Scientist: How does a nanobody grip a sheet where hydrophobic side chains lie among arginines and glutamates? That is the problem posed by this site on elongation factor 1-beta from Thermoprotei.

The target is: MADVVAIVKIYPSEDVSDMESLILRISESLPNTYRIIANETIEIAYGYKALLLHIRFPENTEGGTEELESKILSVTGVSSVEIEAVSRVL

The starting nanobody is: EVQLVESGGGLVQPGGSLRLSCAASGFTSVSFHLIGWVRRAPGKGEELVAYIITEVGYTDYADSVKGRFTISADISKNTAYLQMNSLRVEDTAVYYCAKNEMSPHDSDPHWGQGTLVTVSS

This is the structural model for those sequences.
Amino acid sequence: MADVVAIVKIYPSEDVSDMESLILRISESLPNTYRIIANETIEIAYGYKALLLHIRFPENTEGGTEELESKILSVTGVSSVEIEAVSRVL
Amino acid sequence: EVQLVESGGGLVQPGGSLRLSCAASGFTSVSFHLIGWVRRAPGKGEELVAYIITEVGYTDYADSVKGRFTISADISKNTAYLQMNSLRVEDTAVYYCAKNEMSPHDSDPHWGQGTLVTVSS
Repeated sequence: MADVVAIVKIYPSEDVSDMESLILRISESLPNTYRIIANETIEIAYGYKALLLHIRFPENTEGGTEELESKILSVTGVSSVEIEAVSRVL
Repeated sequence: EVQLVESGGGLVQPGGSLRLSCAASGFTSVSFHLIGWVRRAPGKGEELVAYIITEVGYTDYADSVKGRFTISADISKNTAYLQMNSLRVEDTAVYYCAKNEMSPHDSDPHWGQGTLVTVSS
């Protein structure tokens, strides 16, 4: 019925130099029920940045964020994935 | 204490315009603010009209209002606005401002008291 928005923090592997290419690979890995609605990069150490994605998907998605996390973790160049926040769209 | 104060409702003729405001106060630091408008019309349930995620500027609208309503926010004033143009009789409703905090913990939305919009000839 309603959607949720998750903020997903993605730690790229050390050999990733192109965040836009990584975002495209992530987008291609996700079923079409997920929409990447915004992206940001944040610096977590000198010379190392993490990717912050805002992803909208149906509230009734089986397993909550489990599929989202699994799909993103499987992408070449992704070292780890954390869910920073989730909110129901009003 | 968290407060949402709506203003801007009233009586308007079909085809007219109104601008609703929702001033928020008492919120602590959160990474993301999801704020929007929900309306309740006689004989209908709640309808999510529009919302904005203020940190990233993402907006979405109910199909019934696309092209006529515009949601916006002024972060420096902690205020959201709903510009309602080309109003129709079916837009008559009580409009509630609602706000969710994006956090690791699921929380209920905060709601305003509502403001009545009446569209009538």

Colleague: It has to cover the nonpolar surface while leaving charged groups with water or a polar partner. All structures here, and all verdicts on whether a substitution strengthens, weakens or maintains binding, are computed rather than measured.

Scientist: What happens with binder substitutions F32I and I35H in CDR1, plus Y51R in CDR2?

Colleague: They are predicted to be deleterious. Neither this mutant nor the starting design has a reliable placement on the target, so contacts cannot say why. The starting design remains the current lead.

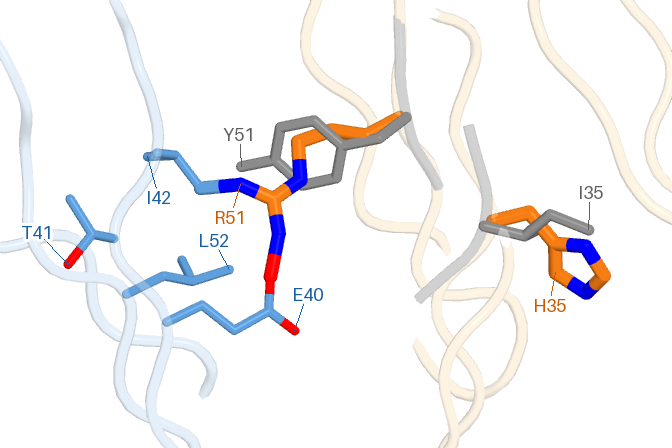
Y51R and I35H near target E40, T41, I42 and L52, with the old binder laid onto the new pose, old side chains gray, new ones orange and target residues blue. Here and below, any dashes link polar atoms that lie close in one sampled model; the discussion ignores those that don't recur across predictions.

Scientist: And Y51W, with M102F in CDR3?

Colleague: That pair is expected to enhance affinity greatly, and the mutant becomes the current lead. A defined binding mode emerges: binder W51 rests against target R56 and V89, while binder F102 covers target V5, I7, A85, V86 and S87. Broad rings plausibly bury this surface well, though the two substitutions share the credit.

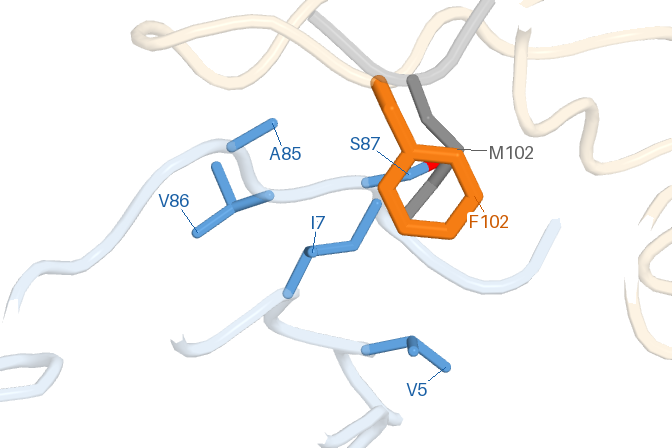
M102F beside target V5, I7, A85, V86 and S87.

Scientist: What about S103G, next door in CDR3?

Colleague: It is predicted to be very harmful. Binder S103 makes a main-chain hydrogen bond to the backbone of target V86, and the mutant no longer docks convincingly. Glycine could form the same bond, so that contact alone does not explain the loss.

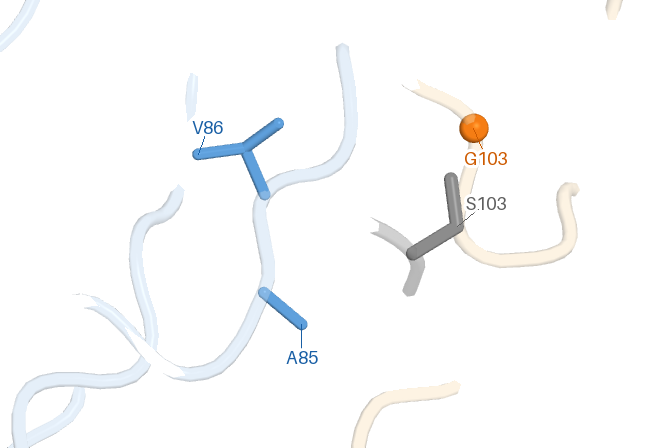
S103G laid onto the earlier design's pose, near target A85 and V86.

Scientist: How do A98Y and F102Y, both in CDR3, fare?

Colleague: They are expected to hurt. Binder residue 98 meets target L90 either way, but binder Y102 loses target V5 and V86, and binder L34 and I53 also shed contacts. The added hydroxyl may suit the nonpolar patch poorly, or bulk at 98 may shift the nanobody.

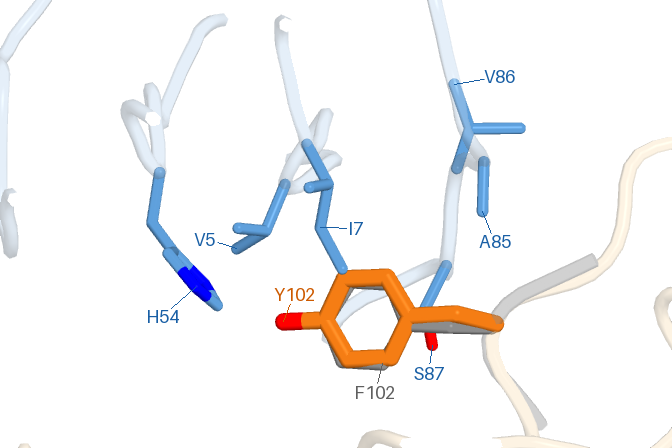
F102Y among target V5, I7, H54, A85, V86 and S87.

Scientist: Suppose L34K in CDR1 accompanies S103Y.

Colleague: The combination is predicted to impair binding severely. Binder L34 lies against target V89 and L90 in the current lead, whereas the mutant has no dependable orientation. A charge beside those hydrocarbon side chains could be costly, but the tyrosine may also be responsible.

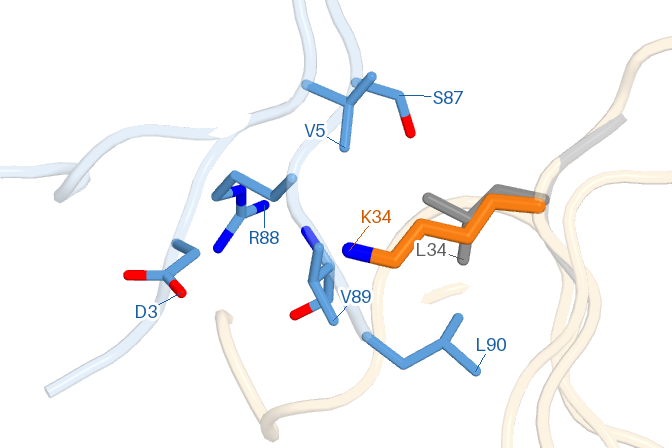
L34K laid onto the earlier design's pose, near target V5, S87, V89 and L90.

Scientist: What does I53M do in CDR2?

Colleague: It is expected to reduce affinity sharply. Binder I53 touches target V5 and H54, and with methionine the docking becomes uncertain. Both are hydrophobic, so isoleucine's compact shape, branched near the backbone, probably matters.

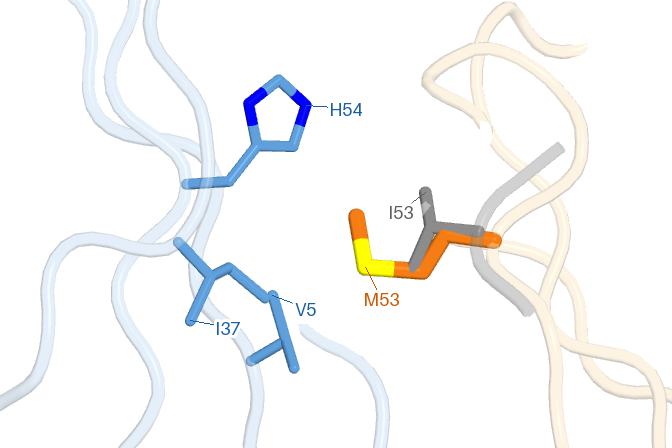
I53M with target V5, I37 and H54.

Scientist: And K99L in CDR3?

Colleague: This is predicted to be beneficial, and it joins W51 and F102 in the current lead. Lysine and leucine each only graze target L90, so the contacts leave the gain unexplained.

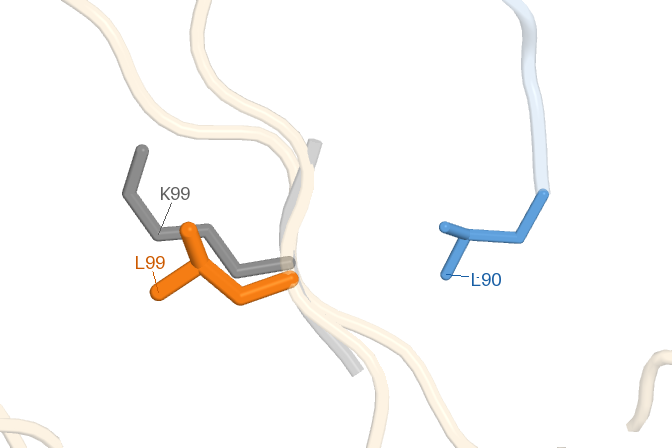
K99L near target L90.

Scientist: What if CDR3 takes on charges through A98K and S103E?

Colleague: They are predicted to be strongly deleterious. Binder K98 adds a hydrogen bond to the target's L90 backbone, and binder E103 keeps the main-chain bond to target V86. However, binder L34 and P109 lose target L90, and binder N100 loses its bond to target S87. The new bond apparently cannot repay the disruption around it.

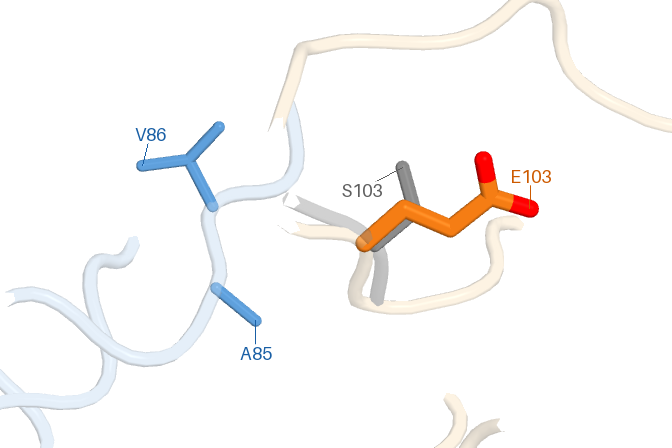
S103E beside target A85 and V86.

Scientist: How about reverting with W51Y and F102M, while adding D106I in CDR3?

Colleague: That is expected to hurt badly. Binder Y51 hydrogen-bonds to target R56, but binder M102 reaches only target I7 and A85. Binder I106 touches target V86 and R88, giving up aspartate's salt bridge to that arginine. Thinner coverage of the hydrophobic patch is one likely contributor.

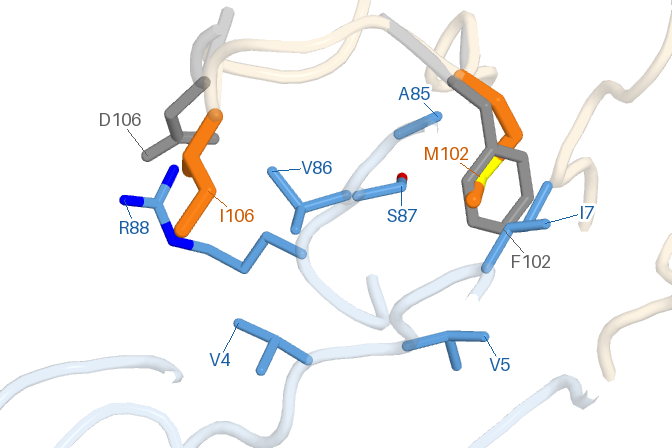
F102M and D106I near target V5, I7, A85, V86 and R88.

Scientist: And W51Y with D106F and D108P in CDR3?

Colleague: Together they are predicted to be harmful. Binder Y51 again bonds to target R56, and binder F106 spreads over target V4 and V86 through R88. But the aspartates' salt bridges to target R88 vanish, and binder P108 makes no lasting contact. Leaving that arginine without an acidic partner may outweigh the added burial.

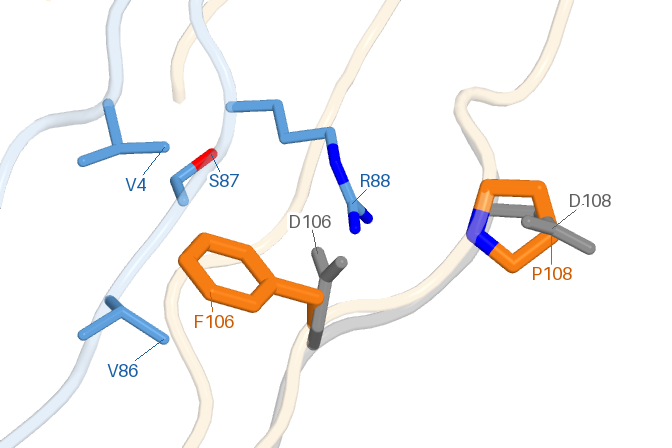
D106F and D108P with target V4, V86, S87 and R88.

Scientist: What about H105E in CDR3?

Colleague: It is predicted to be neutral, so the current lead stands. The histidine has no persistent contact and glutamate merely brushes target V86, suggesting a peripheral position.

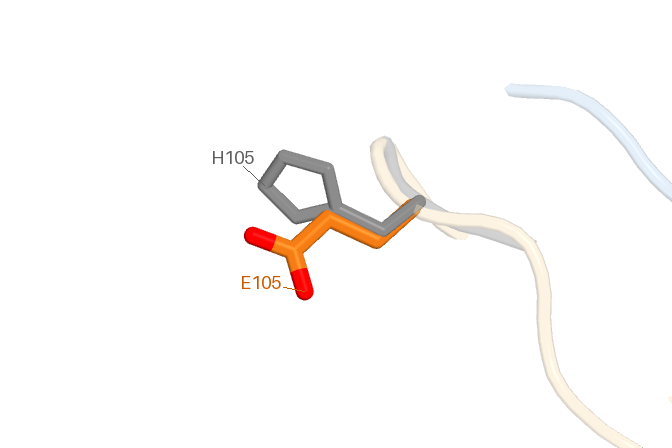
H105E, with no target residue close enough to draw.

Scientist: What comes of F32Y in CDR1, with D106P and S107T in CDR3?

Colleague: They are predicted to improve binding, and all enter the current lead. Binder Y32 keeps target I7 and H54, leaves target L52, and hydrogen-bonds to target E40. Binder P106 lies against target V86 and R88, and binder T107 gains a backbone hydrogen bond to that arginine. These may offset the lost salt bridge at 106 and the lost bond from binder N100 to target S87, though no substitution is isolated.

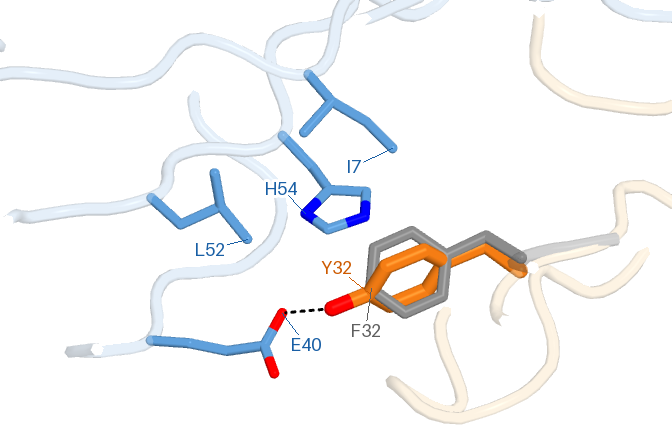
F32Y among target I7, E40, L52 and H54.

Scientist: And L99K, N100G and H105E together in CDR3?

Colleague: The set is predicted to be harmless, but is not carried forward. Binder G100 gives up asparagine's hydrogen bond to the target's R88 backbone, binder K99 and E105 stay at the fringe, and binder W51 gains target V5. Since leucine at 99 is favored as a single substitution, opposing effects may cancel here.

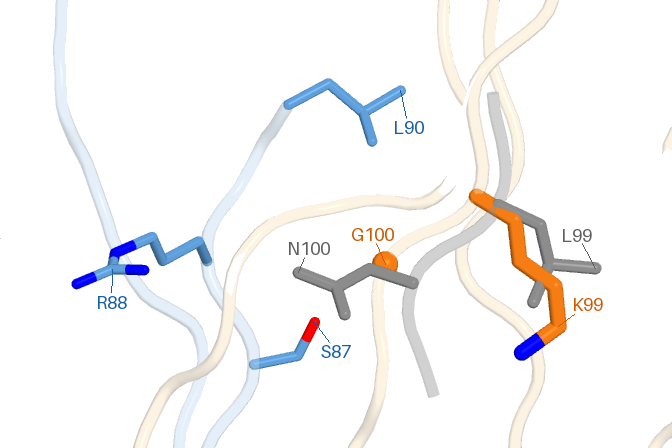
N100G and L99K near target S87, R88 and L90.

Scientist: How does L34I in CDR1 compare?

Colleague: Affinity is expected to stay about the same, and the current lead keeps leucine. Isoleucine retains target V89 and L90 and adds target V5 and S87, while binder Y32 fits less closely against target E40. Either aliphatic shape seems acceptable.

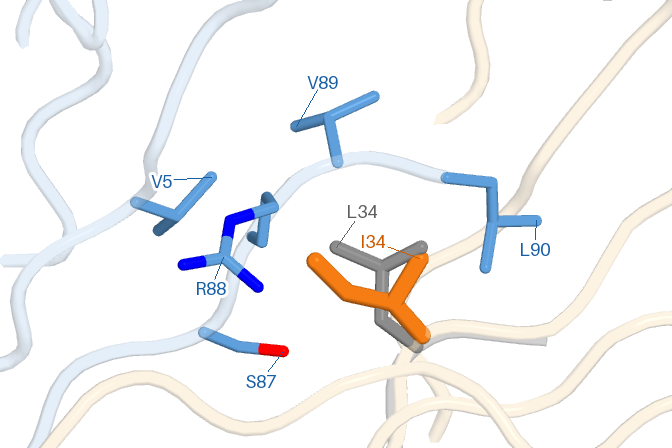
L34I beside target V5, S87, R88, V89 and L90.

Scientist: What about I35W in CDR1 with I53L in CDR2?

Colleague: This mutant is expected to have reduced affinity. Binder residue 35 still only skims target L90. Binder L53 keeps target H54 but loses target V5, and binder Y32 parts from target E40 and H54. That fits a need for isoleucine's shape at 53, although the bulky tryptophan could also disturb CDR1.

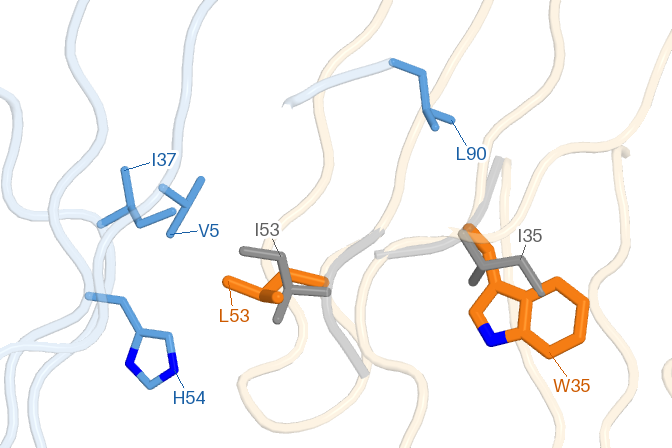
I53L and I35W with target V5, I37, H54 and L90.

Scientist: Suppose L34I is combined with S103G.

Colleague: The pair is predicted to be neutral, leaving the current lead unchanged. Binder I34 makes the same contacts as it does alone, and binder G103 preserves the backbone bond to target V86. Glycine's earlier cost therefore depends on context; perhaps the substitutions made since then steady the interface.

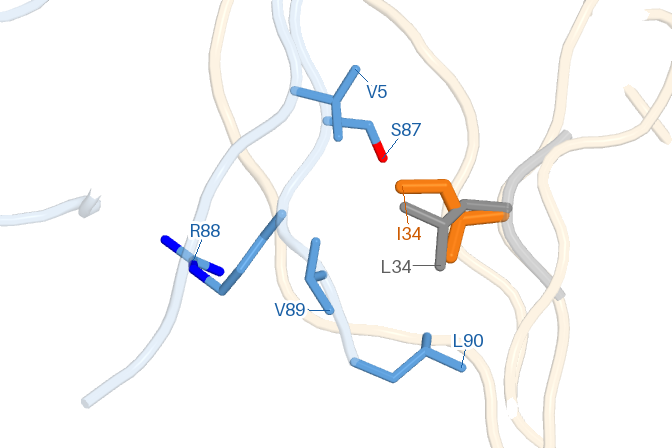
L34I in the double mutant, near target V5, S87, R88, V89 and L90.

Scientist: And F102L in CDR3?

Colleague: It is predicted to be highly deleterious. Leucine keeps target V5, I7 and S87 but misses target A85 and V86. Binder L34 also loses target L90, and binder P106 and T107 lose their hold on target R88. Hydrophobicity alone seems insufficient without the ring's breadth.

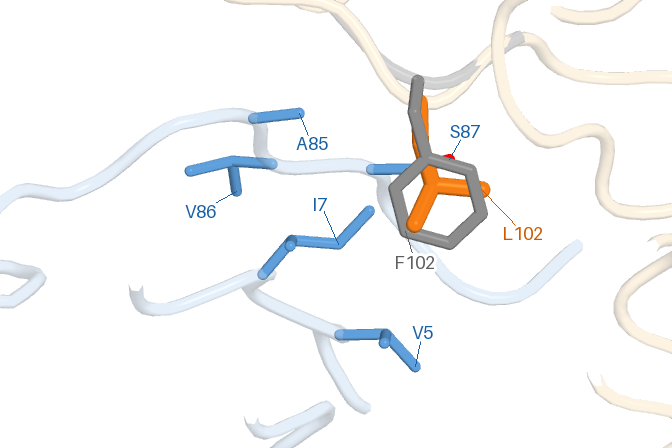
F102L among target V5, I7, A85, V86 and S87.

Scientist: Which design is best overall?

Colleague: The one carrying F32Y, Y51W, K99L, M102F, D106P and S107T. It has a confidently modelled interface and is predicted to bind far better than the start.

Its sequence is: EVQLVESGGGLVQPGGSLRLSCAASGFTSVSYHLIGWVRRAPGKGEELVAWIITEVGYTDYADSVKGRFTISADISKNTAYLQMNSLRVEDTAVYYCALNEFSPHPTDPHWGQGTLVTVSS

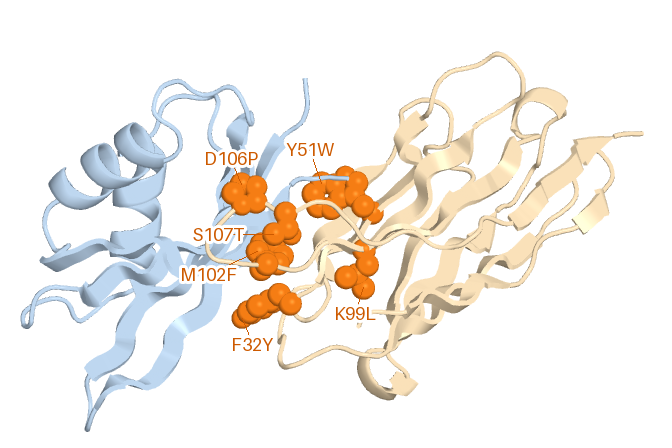
The whole final complex, with the target pale blue, the binder pale orange and side chains that differ from the start as orange spheres.

Scientist: So what does this target want from a binder?

Colleague: The predictions favor a closely fitted hydrophobic center. That means phenylalanine at binder 102 over target V5, I7 and A85 through S87, isoleucine at binder 53 against target V5 and H54, and leucine or isoleucine at binder 34 beside target V89 and L90. Leucine is also preferred at binder 99, despite little contact.

Around that center, the favored design sets binder W51 against target R56, which also takes a hydrogen bond from binder Y58 and a salt bridge from binder D60. Binder Y32 offers its hydroxyl to target E40, binder D108 pairs with target R88 alongside binder P106 and T107, and the backbone at binder 103 bonds to target V86. Most of these preferences are less certain, resting on grouped substitutions or contacts alone.

The predictions argue against leucine at binder 102 and methionine at 53, and make glycine at 103 a risk that depends on context. More tentatively, they discourage methionine or tyrosine at 102, lysine at 34, large residues at 98, and stripping away every acidic partner of target R88.